# Designing a minibinder for HU-beta

The target is the bacterial DNA-binding protein HU-beta.

Target sequence: MNKTDLAQSLAKKFELPVSKSNEVINHILELMTKALVKNDTIQLVGFGSFSVKKRKPREGRNPRSGEIIKIPARKAIGFSVGKALKDAINKK

Starting binder: GNHDEDSDEEVQAIIRLLIQLQALLLRKLKDAGFSLEELAATFANFIASLRKAFGDKFTAENQREFDEKFERVVNQ

Here is the predicted structure of the unmutated complex.
Amino acid sequence: MNKTDLAQSLAKKFELPVSKSNEVINHILELMTKALVKNDTIQLVGFGSFSVKKRKPREGRNPRSGEIIKIPARKAIGFSVGKALKDAINKK
Amino acid sequence: GNHDEDSDEEVQAIIRLLIQLQALLLRKLKDAGFSLEELAATFANFIASLRKAFGDKFTAENQREFDEKFERVVNQ
Repeated sequence: MNKTDLAQSLAKKFELPVSKSNEVINHILELMTKALVKNDTIQLVGFGSFSVKKRKPREGRNPRSGEIIKIPARKAIGFSVGKALKDAINKK
Repeated sequence: GNHDEDSDEEVQAIIRLLIQLQALLLRKLKDAGFSLEELAATFANFIASLRKAFGDKFTAENQREFDEKFERVVNQ
């Protein structure tokens, strides 16, 4: 499933033009981004959560190019899989 | 595997959906001014979370797909 599939599914379910459905998806992502920039947590019950984490400086690696990237003491976003999603995957 | 393919296919669909959503979020974070270093750290966190949640069901192919999406985010 890709972004286009999401937009088409949303458009069909809510009887929207596909372009409007893309706008909805983009707006949700923008709201999530604004929240994370403000160090807020995004809780999506049944799915998971996004949170802001601060990290000490370290080295990372671009996985495709192999380039070493210095990671300063700045924020990063973490994701945690929700219980319902984890249970579904583990066949509980 | 060829045993319970329906269950494995549903798990893979969920993992690929998470990869797609997280890649879209990474792009929005880049547009909001996250540095390459912040994006790389976030990407590493996302990978670690998927591996912790899904174990061996998070495959090398899943890793490759997410790597390619991340490269597009940082290069485009």

All structures and binding outcomes here are computed predictions, with no experimental measurements behind them.

## The binder's helices and the target's aromatic patch

What happens with Leu36Lys, in the binder's second helix?

Prediction: Essentially no change, so the starting design remains the baseline. Neither leucine nor lysine makes a lasting target contact here, which may be why the added charge is tolerated. Elsewhere, binder Leu29 settles against target Ile77 without apparent benefit.

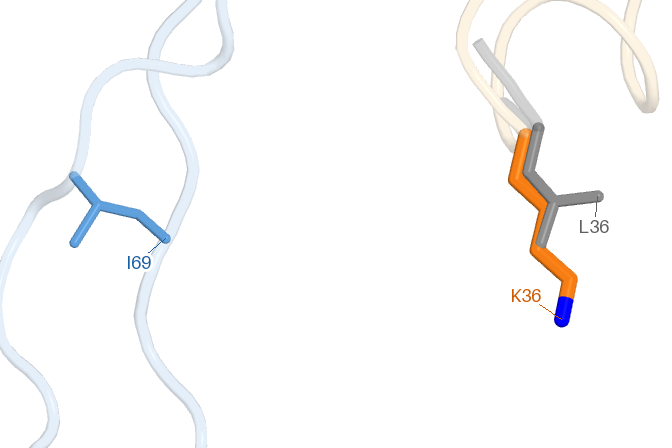
Leu36Lys is shown with target Ile69, with the old side chain in gray, the new one in orange and the target residue in blue. In every panel, a dashed line is a polar contact in that particular model; a bond that most other predictions lack is treated as absent in the text.

How does Leu29Met, in the binder's first helix, fare?

Prediction: A loss in modelled binding, and the edit is dropped. The leucine only grazes target Thr33, Leu36 and Ile77. With the longer, more flexible methionine, the binder cannot be placed reliably, so contacts do not explain the loss.

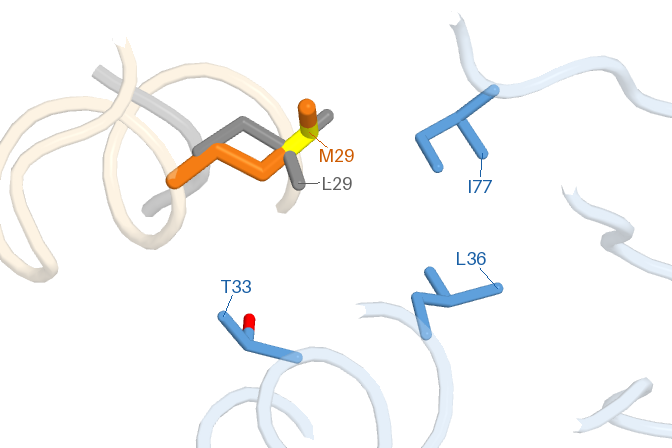
Leu29Met is shown with target Thr33, Leu36 and Ile77.

What does Leu18Thr do in the first helix?

Prediction: It brings a large predicted gain and becomes the baseline. Leucine lies against target Phe47 and Phe79, whereas threonine keeps only Phe47. New contacts appear elsewhere: binder Ile15 with target Ile89, binder Gln20 with target Met1, and binder Leu50 with target Phe79. The smaller side chain may let both helices seat better around the aromatic rings.

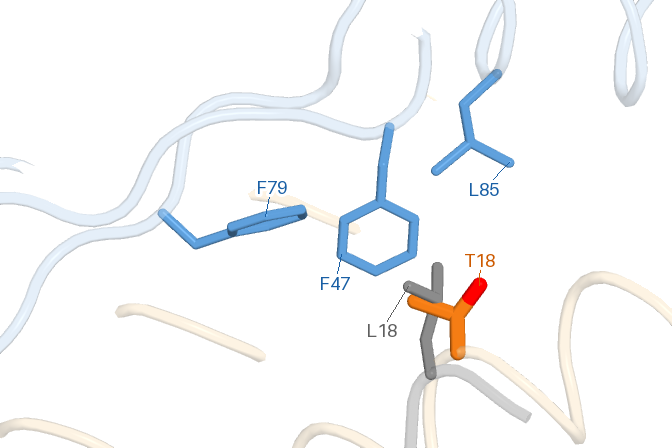
Leu18Thr appears with target Phe47, Phe79 and Leu85.

What follows from Gln20Leu in the first helix together with Phe43Lys in the second?

Prediction: A gain is predicted, and both edits are carried forward. Binder Leu20 keeps the glutamine's contacts with target Met1, Asn2 and Leu6 but gives up a hydrogen bond to the Asn2 backbone. A nonpolar side chain plausibly suits the methionine and leucine there. Binder position 43 has no stable target contact before or after, though its share of the gain cannot be separated.

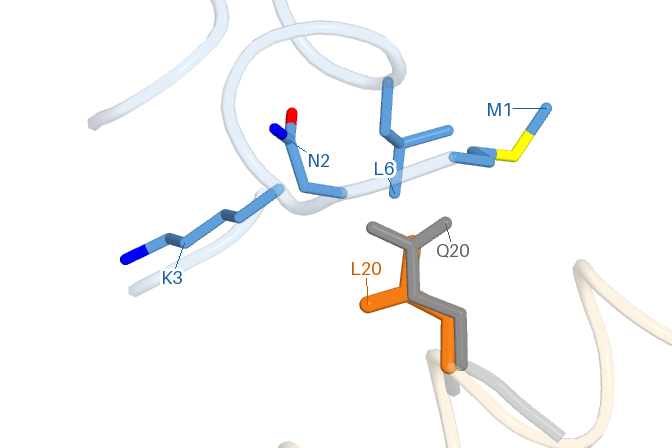
Gln20Leu is drawn with target Met1, Asn2, Lys3 and Leu6.

## The target's strands and helical face

How does the second helix respond to Glu38Asp with Ser49Asp?

Prediction: With a large predicted loss, leaving the baseline in place. Binder Glu38 and Ser49 hydrogen-bond to the backbone of target Lys75 and Phe79, respectively. The aspartates still touch those residues, but the bonds disappear. Binder Asp38 may be too short, while Asp49 puts a charge beside a nonpolar residue. Either edit could be responsible.

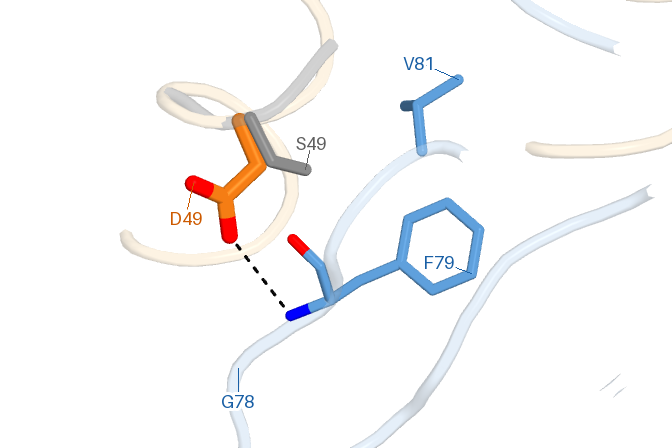
Ser49Asp is shown with target Gly78, Phe79 and Val81.

What about Leu24Phe in the first helix, paired with Phe54Ile in the second?

Prediction: This variant suffers a large predicted loss and is set aside. Binder Phe24 adds target Ile25 to the leucine's contacts with target Lys3 and Leu29. Binder Ile54 keeps target Ile89 but loses Val81 and Leu85. Binder Leu50 also leaves target Phe79, while binder Ala53 reaches target Lys86. Thinner hydrophobic cover from the second helix is one plausible cause, and crowding by the new ring is another.

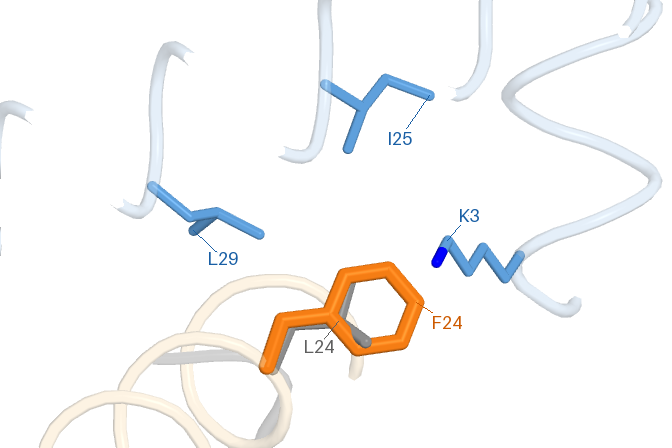
Leu24Phe appears with target Lys3, Ile25 and Leu29.

What comes of combining Leu25Met in the first helix with Glu38Arg in the second?

Prediction: A large loss in computed binding, so neither edit stays. In the baseline, binder Leu25 nestles among target Met32, Leu36 and Phe50, and binder Glu38 bonds to the backbone of target Lys75. The variant has no dependable bound structure to inspect. Methionine might fit the hydrophobic patch poorly, or arginine might be repelled by the positively charged strand.

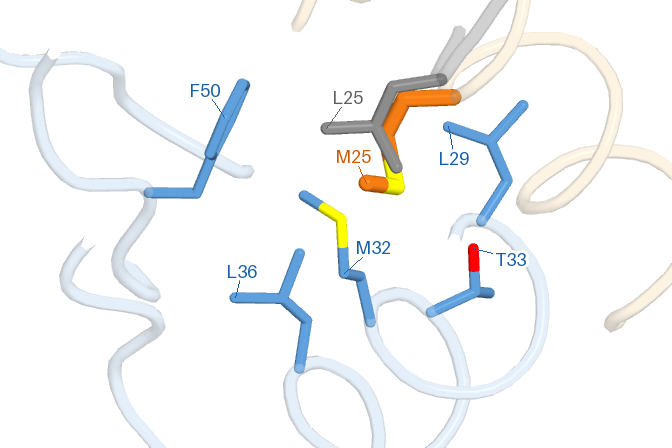
Leu25Met is drawn with target Leu29, Met32, Thr33, Leu36 and Phe50.

How do Leu21Ile and Leu24Ala, a turn apart on the first helix, fare together?

Prediction: The predicted loss is large, and the baseline holds. Binder position 21 touches target Phe47 as either residue, while binder Ala24 keeps target Leu29 but no longer reaches Lys3. Alanine may leave a gap, and isoleucine, which branches close to the backbone, may suit the helix less well.

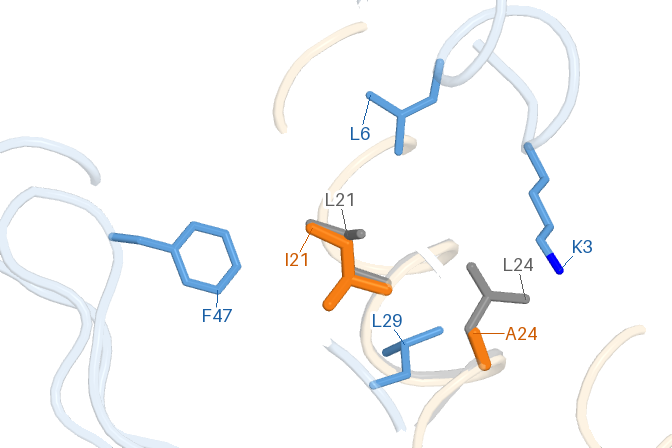
Leu21Ile and Leu24Ala are shown with target Lys3, Leu6, Leu29 and Phe47.

What is the effect of Lys28Arg in the first helix with Glu37Ala in the second?

Prediction: Modelled binding stays about level, and the variant is not adopted. Like the lysine, binder Arg28 rests on target Leu29 and Thr33, and it adds hydrogen bonds to the side chain and backbone of target Asn26. Binder Ala37 loses the glutamate's packing and salt bridge with target Arg74. These changes could cancel, or each could matter little.

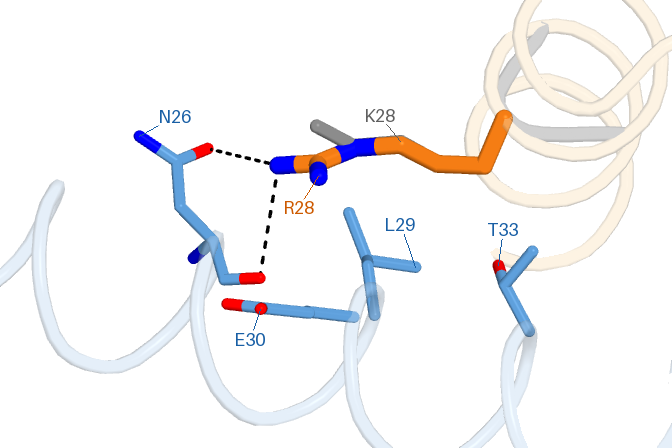
Lys28Arg appears with target Asn26, Leu29, Glu30 and Thr33.

And what does Lys28Arg do alone?

Prediction: No appreciable change, so the baseline keeps its lysine. Arginine makes the same packing contacts and bonds to target Asn26, but it also sits near the positive charge of target Lys3, which may offset them. Since the outcome is similar with or without binder Glu37, that residue's salt bridge appears dispensable.

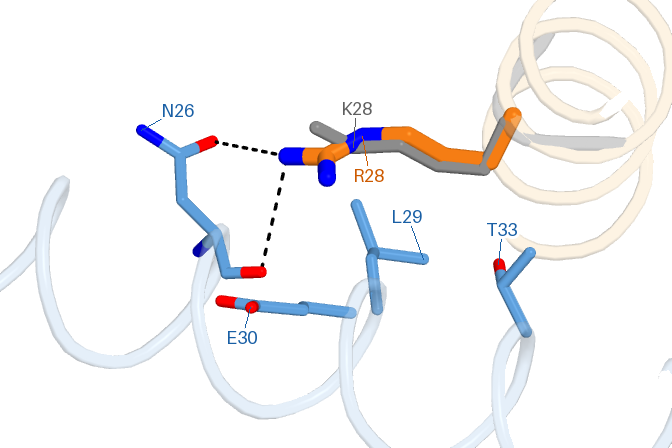
Lys28Arg is drawn with target Asn26, Leu29, Glu30 and Thr33.

How does Ala41Asp, in the second helix, compare with the baseline?

Prediction: The two are about even, and alanine stays. Alanine merely brushes target Ala76, and aspartate makes similarly faint contact with target Arg55, Arg74 and Ala76. No salt bridge forms, suggesting that loose proximity to opposite charges is worth little here.

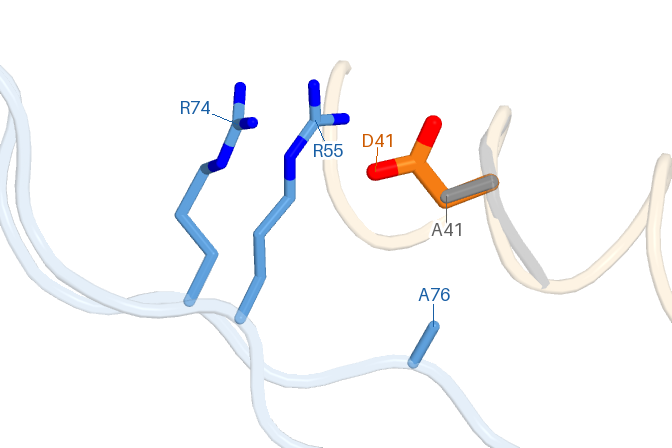
Ala41Asp is shown with target Arg55, Arg74 and Ala76.

What does Leu21Phe do in the first helix?

Prediction: It leaves computed binding roughly unchanged and is not kept. Leucine touches target Phe47, while the ring also reaches target Leu29, Met32 and Phe50. There seems to be room for an aromatic residue, but the contacts do not explain why broader packing brings no gain.

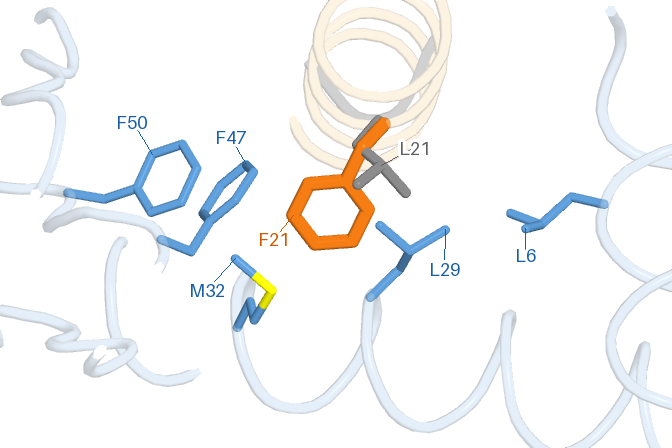
Leu21Phe appears with target Leu6, Leu29, Met32, Phe47 and Phe50.

## From the target's C-terminal end across to its strands

What happens when Ser7Arg and Gln22Leu are combined in the first helix?

Prediction: The pair gives a predicted gain and forms the new baseline. Binder Ser7 scarcely reaches target Lys92, whereas arginine lies against it and hydrogen-bonds to its backbone. Binder Leu22 turns the glutamine's glancing contact with target Phe50 and Phe79 into firm packing, a natural match for nonpolar rings. Binder Ala53 also gains target Lys86, while binder Phe46 loses target Gly78. This variant alone cannot say which edit matters.

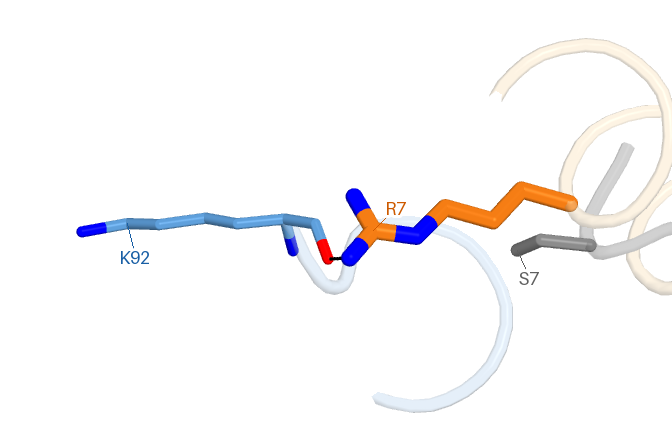
Ser7Arg is drawn with target Lys92.

How do Val11Leu and Lys28Ile, toward opposite ends of the first helix, fare?

Prediction: A large loss is predicted, and both are discarded. Binder position 11 still meets target Ile89, and binder position 28 still meets target Leu29 and Thr33, so the contacts offer no explanation. Position 28 may prefer a long, positively charged side chain, since arginine is tolerated, but Val11Leu could also be the cause.

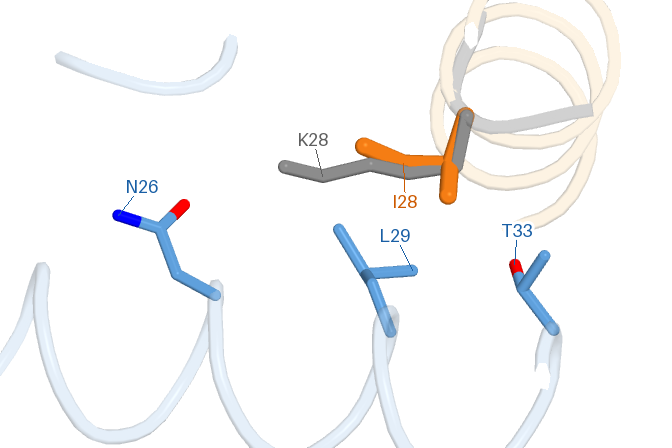
Lys28Ile is shown with target Asn26, Leu29 and Thr33.

What results from Leu24Glu in the first helix with Phe34Asp in the following loop?

Prediction: Modelled binding takes a large loss, so the baseline stands. Binder Glu24 still touches target Lys3 and Leu29, but now brings a charge to that nonpolar leucine. Binder Asp34 trades the ring's packing against target Lys75 and Ile77 for a salt bridge with Lys75. Binder Leu17 and Leu29 pick up target Leu6 and Ile77, respectively. These additions apparently cannot make up for the hydrophobic side chains removed.

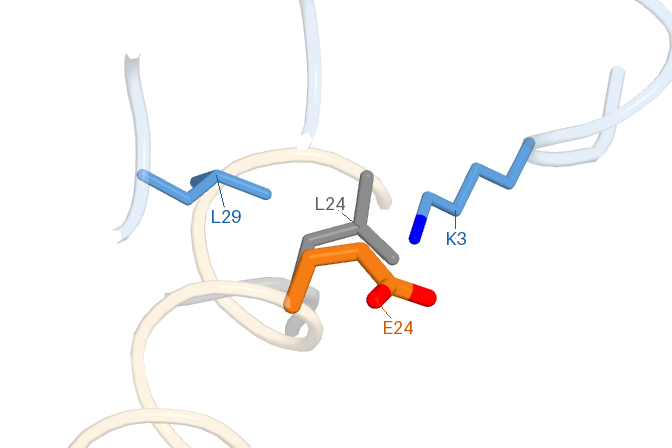
Leu24Glu appears with target Lys3 and Leu29.

What does Arg7Ser, restoring the starting residue in the first helix, do?

Prediction: Little changes, and arginine remains in the baseline. Serine hydrogen-bonds to target Lys91 in place of the arginine's contacts with Lys92. Binder Glu10 and Glu37 form salt bridges with target Lys91 and Arg55, respectively, while binder Ala53 leaves target Lys86. Because this variant retains binder Leu22, the earlier predicted gain probably owes more to Gln22Leu.

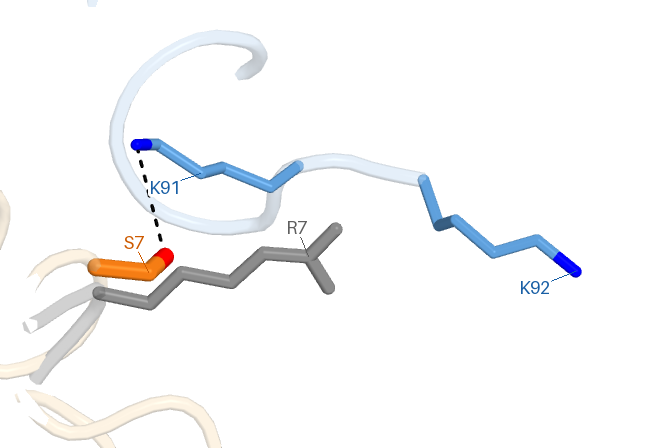
Arg7Ser is drawn with target Lys91 and Lys92.

What about Val11Ile in the first helix with Glu68Arg in the third?

Prediction: The outcome is near neutral, and neither edit is adopted. Isoleucine meets target Ile89 as valine does, and binder position 68 makes no persistent target contact with either charge. A slightly larger side chain thus seems acceptable at binder position 11, though this does not clear the differently branched leucine.

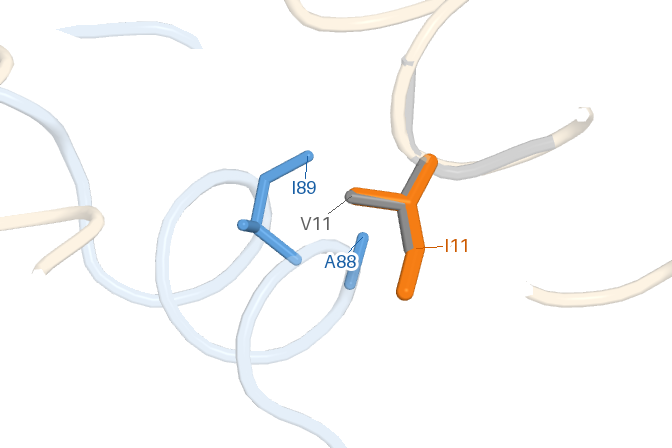
Val11Ile is shown with target Ala88 and Ile89.

How does the second helix respond to Asn45Asp with Ser49Leu?

Prediction: A large predicted loss rules this variant out. In the baseline, binder Asn45 and Ser49 hydrogen-bond to the backbone of target Ile77 and Phe79, respectively. The variant's placement is too uncertain to reveal new contacts. Neither charged aspartate nor leucine can donate a side-chain hydrogen bond, so losing hold of the strand is a reasonable inference.

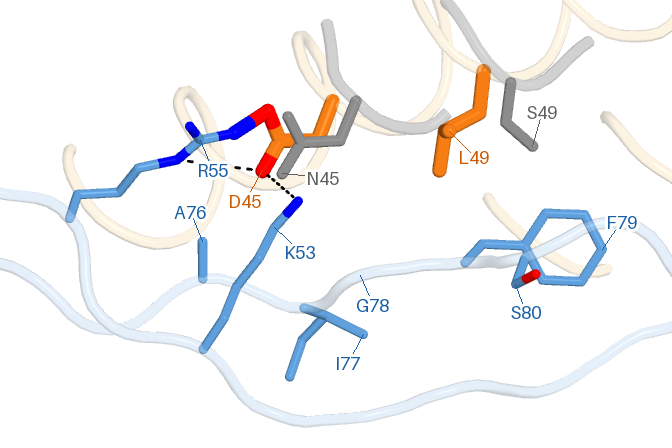
Asn45Asp and Ser49Leu appear with target residues including Ile77, Gly78 and Phe79.

## The whole interface

The best design carries Ser7Arg, Leu18Thr, Gln20Leu, Gln22Leu and Phe43Lys. It shows a large predicted gain over the start, and its interface is modelled with confidence.

Final binder: GNHDEDRDEEVQAIIRLTILLLALLLRKLKDAGFSLEELAATKANFIASLRKAFGDKFTAENQREFDEKFERVVNQ

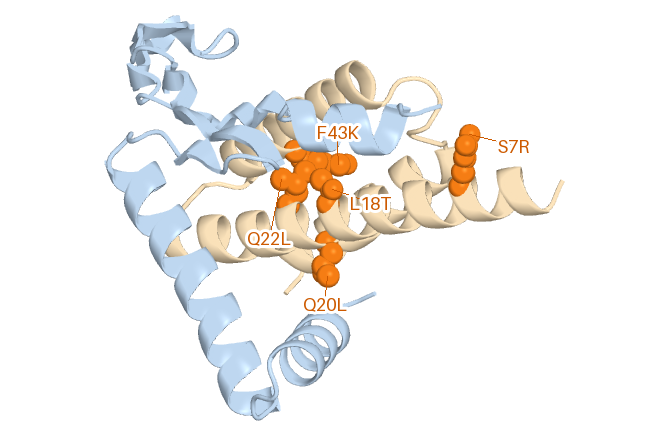
The final complex shows the target in pale blue and the binder in pale orange, with side chains that differ from the start as orange spheres.

The predictions favor a binder that covers the target's hydrophobic surface with side chains of fitting size. Near target Phe47, Phe50 and Phe79, that means a small threonine at binder position 18, the clearest single improvement, and probably leucine at 22. Extra bulk at 21 adds nothing evident. Leucine at binder position 20 appears to suit the target's N-terminus, although it arrives together with Phe43Lys.

They also favor keeping binder Leu24, Leu25, Phe34 and Phe54 for nonpolar packing, lysine or arginine at 28, and Glu38, Asn45 and Ser49 for hydrogen bonds to the target's strand backbone. The losses behind this advice come from paired edits, so individual roles remain inferred. Binder Thr42 and Phe46 also engage that strand but are untested, and binder Leu29 is preferred over methionine.

Added polar contacts at binder positions 7 and 28 bring little predicted benefit. Above all, the predictions favor avoiding edits that put charge in place of hydrophobic packing or break the hydrogen bonds along the target's strand from Lys75 to Phe79.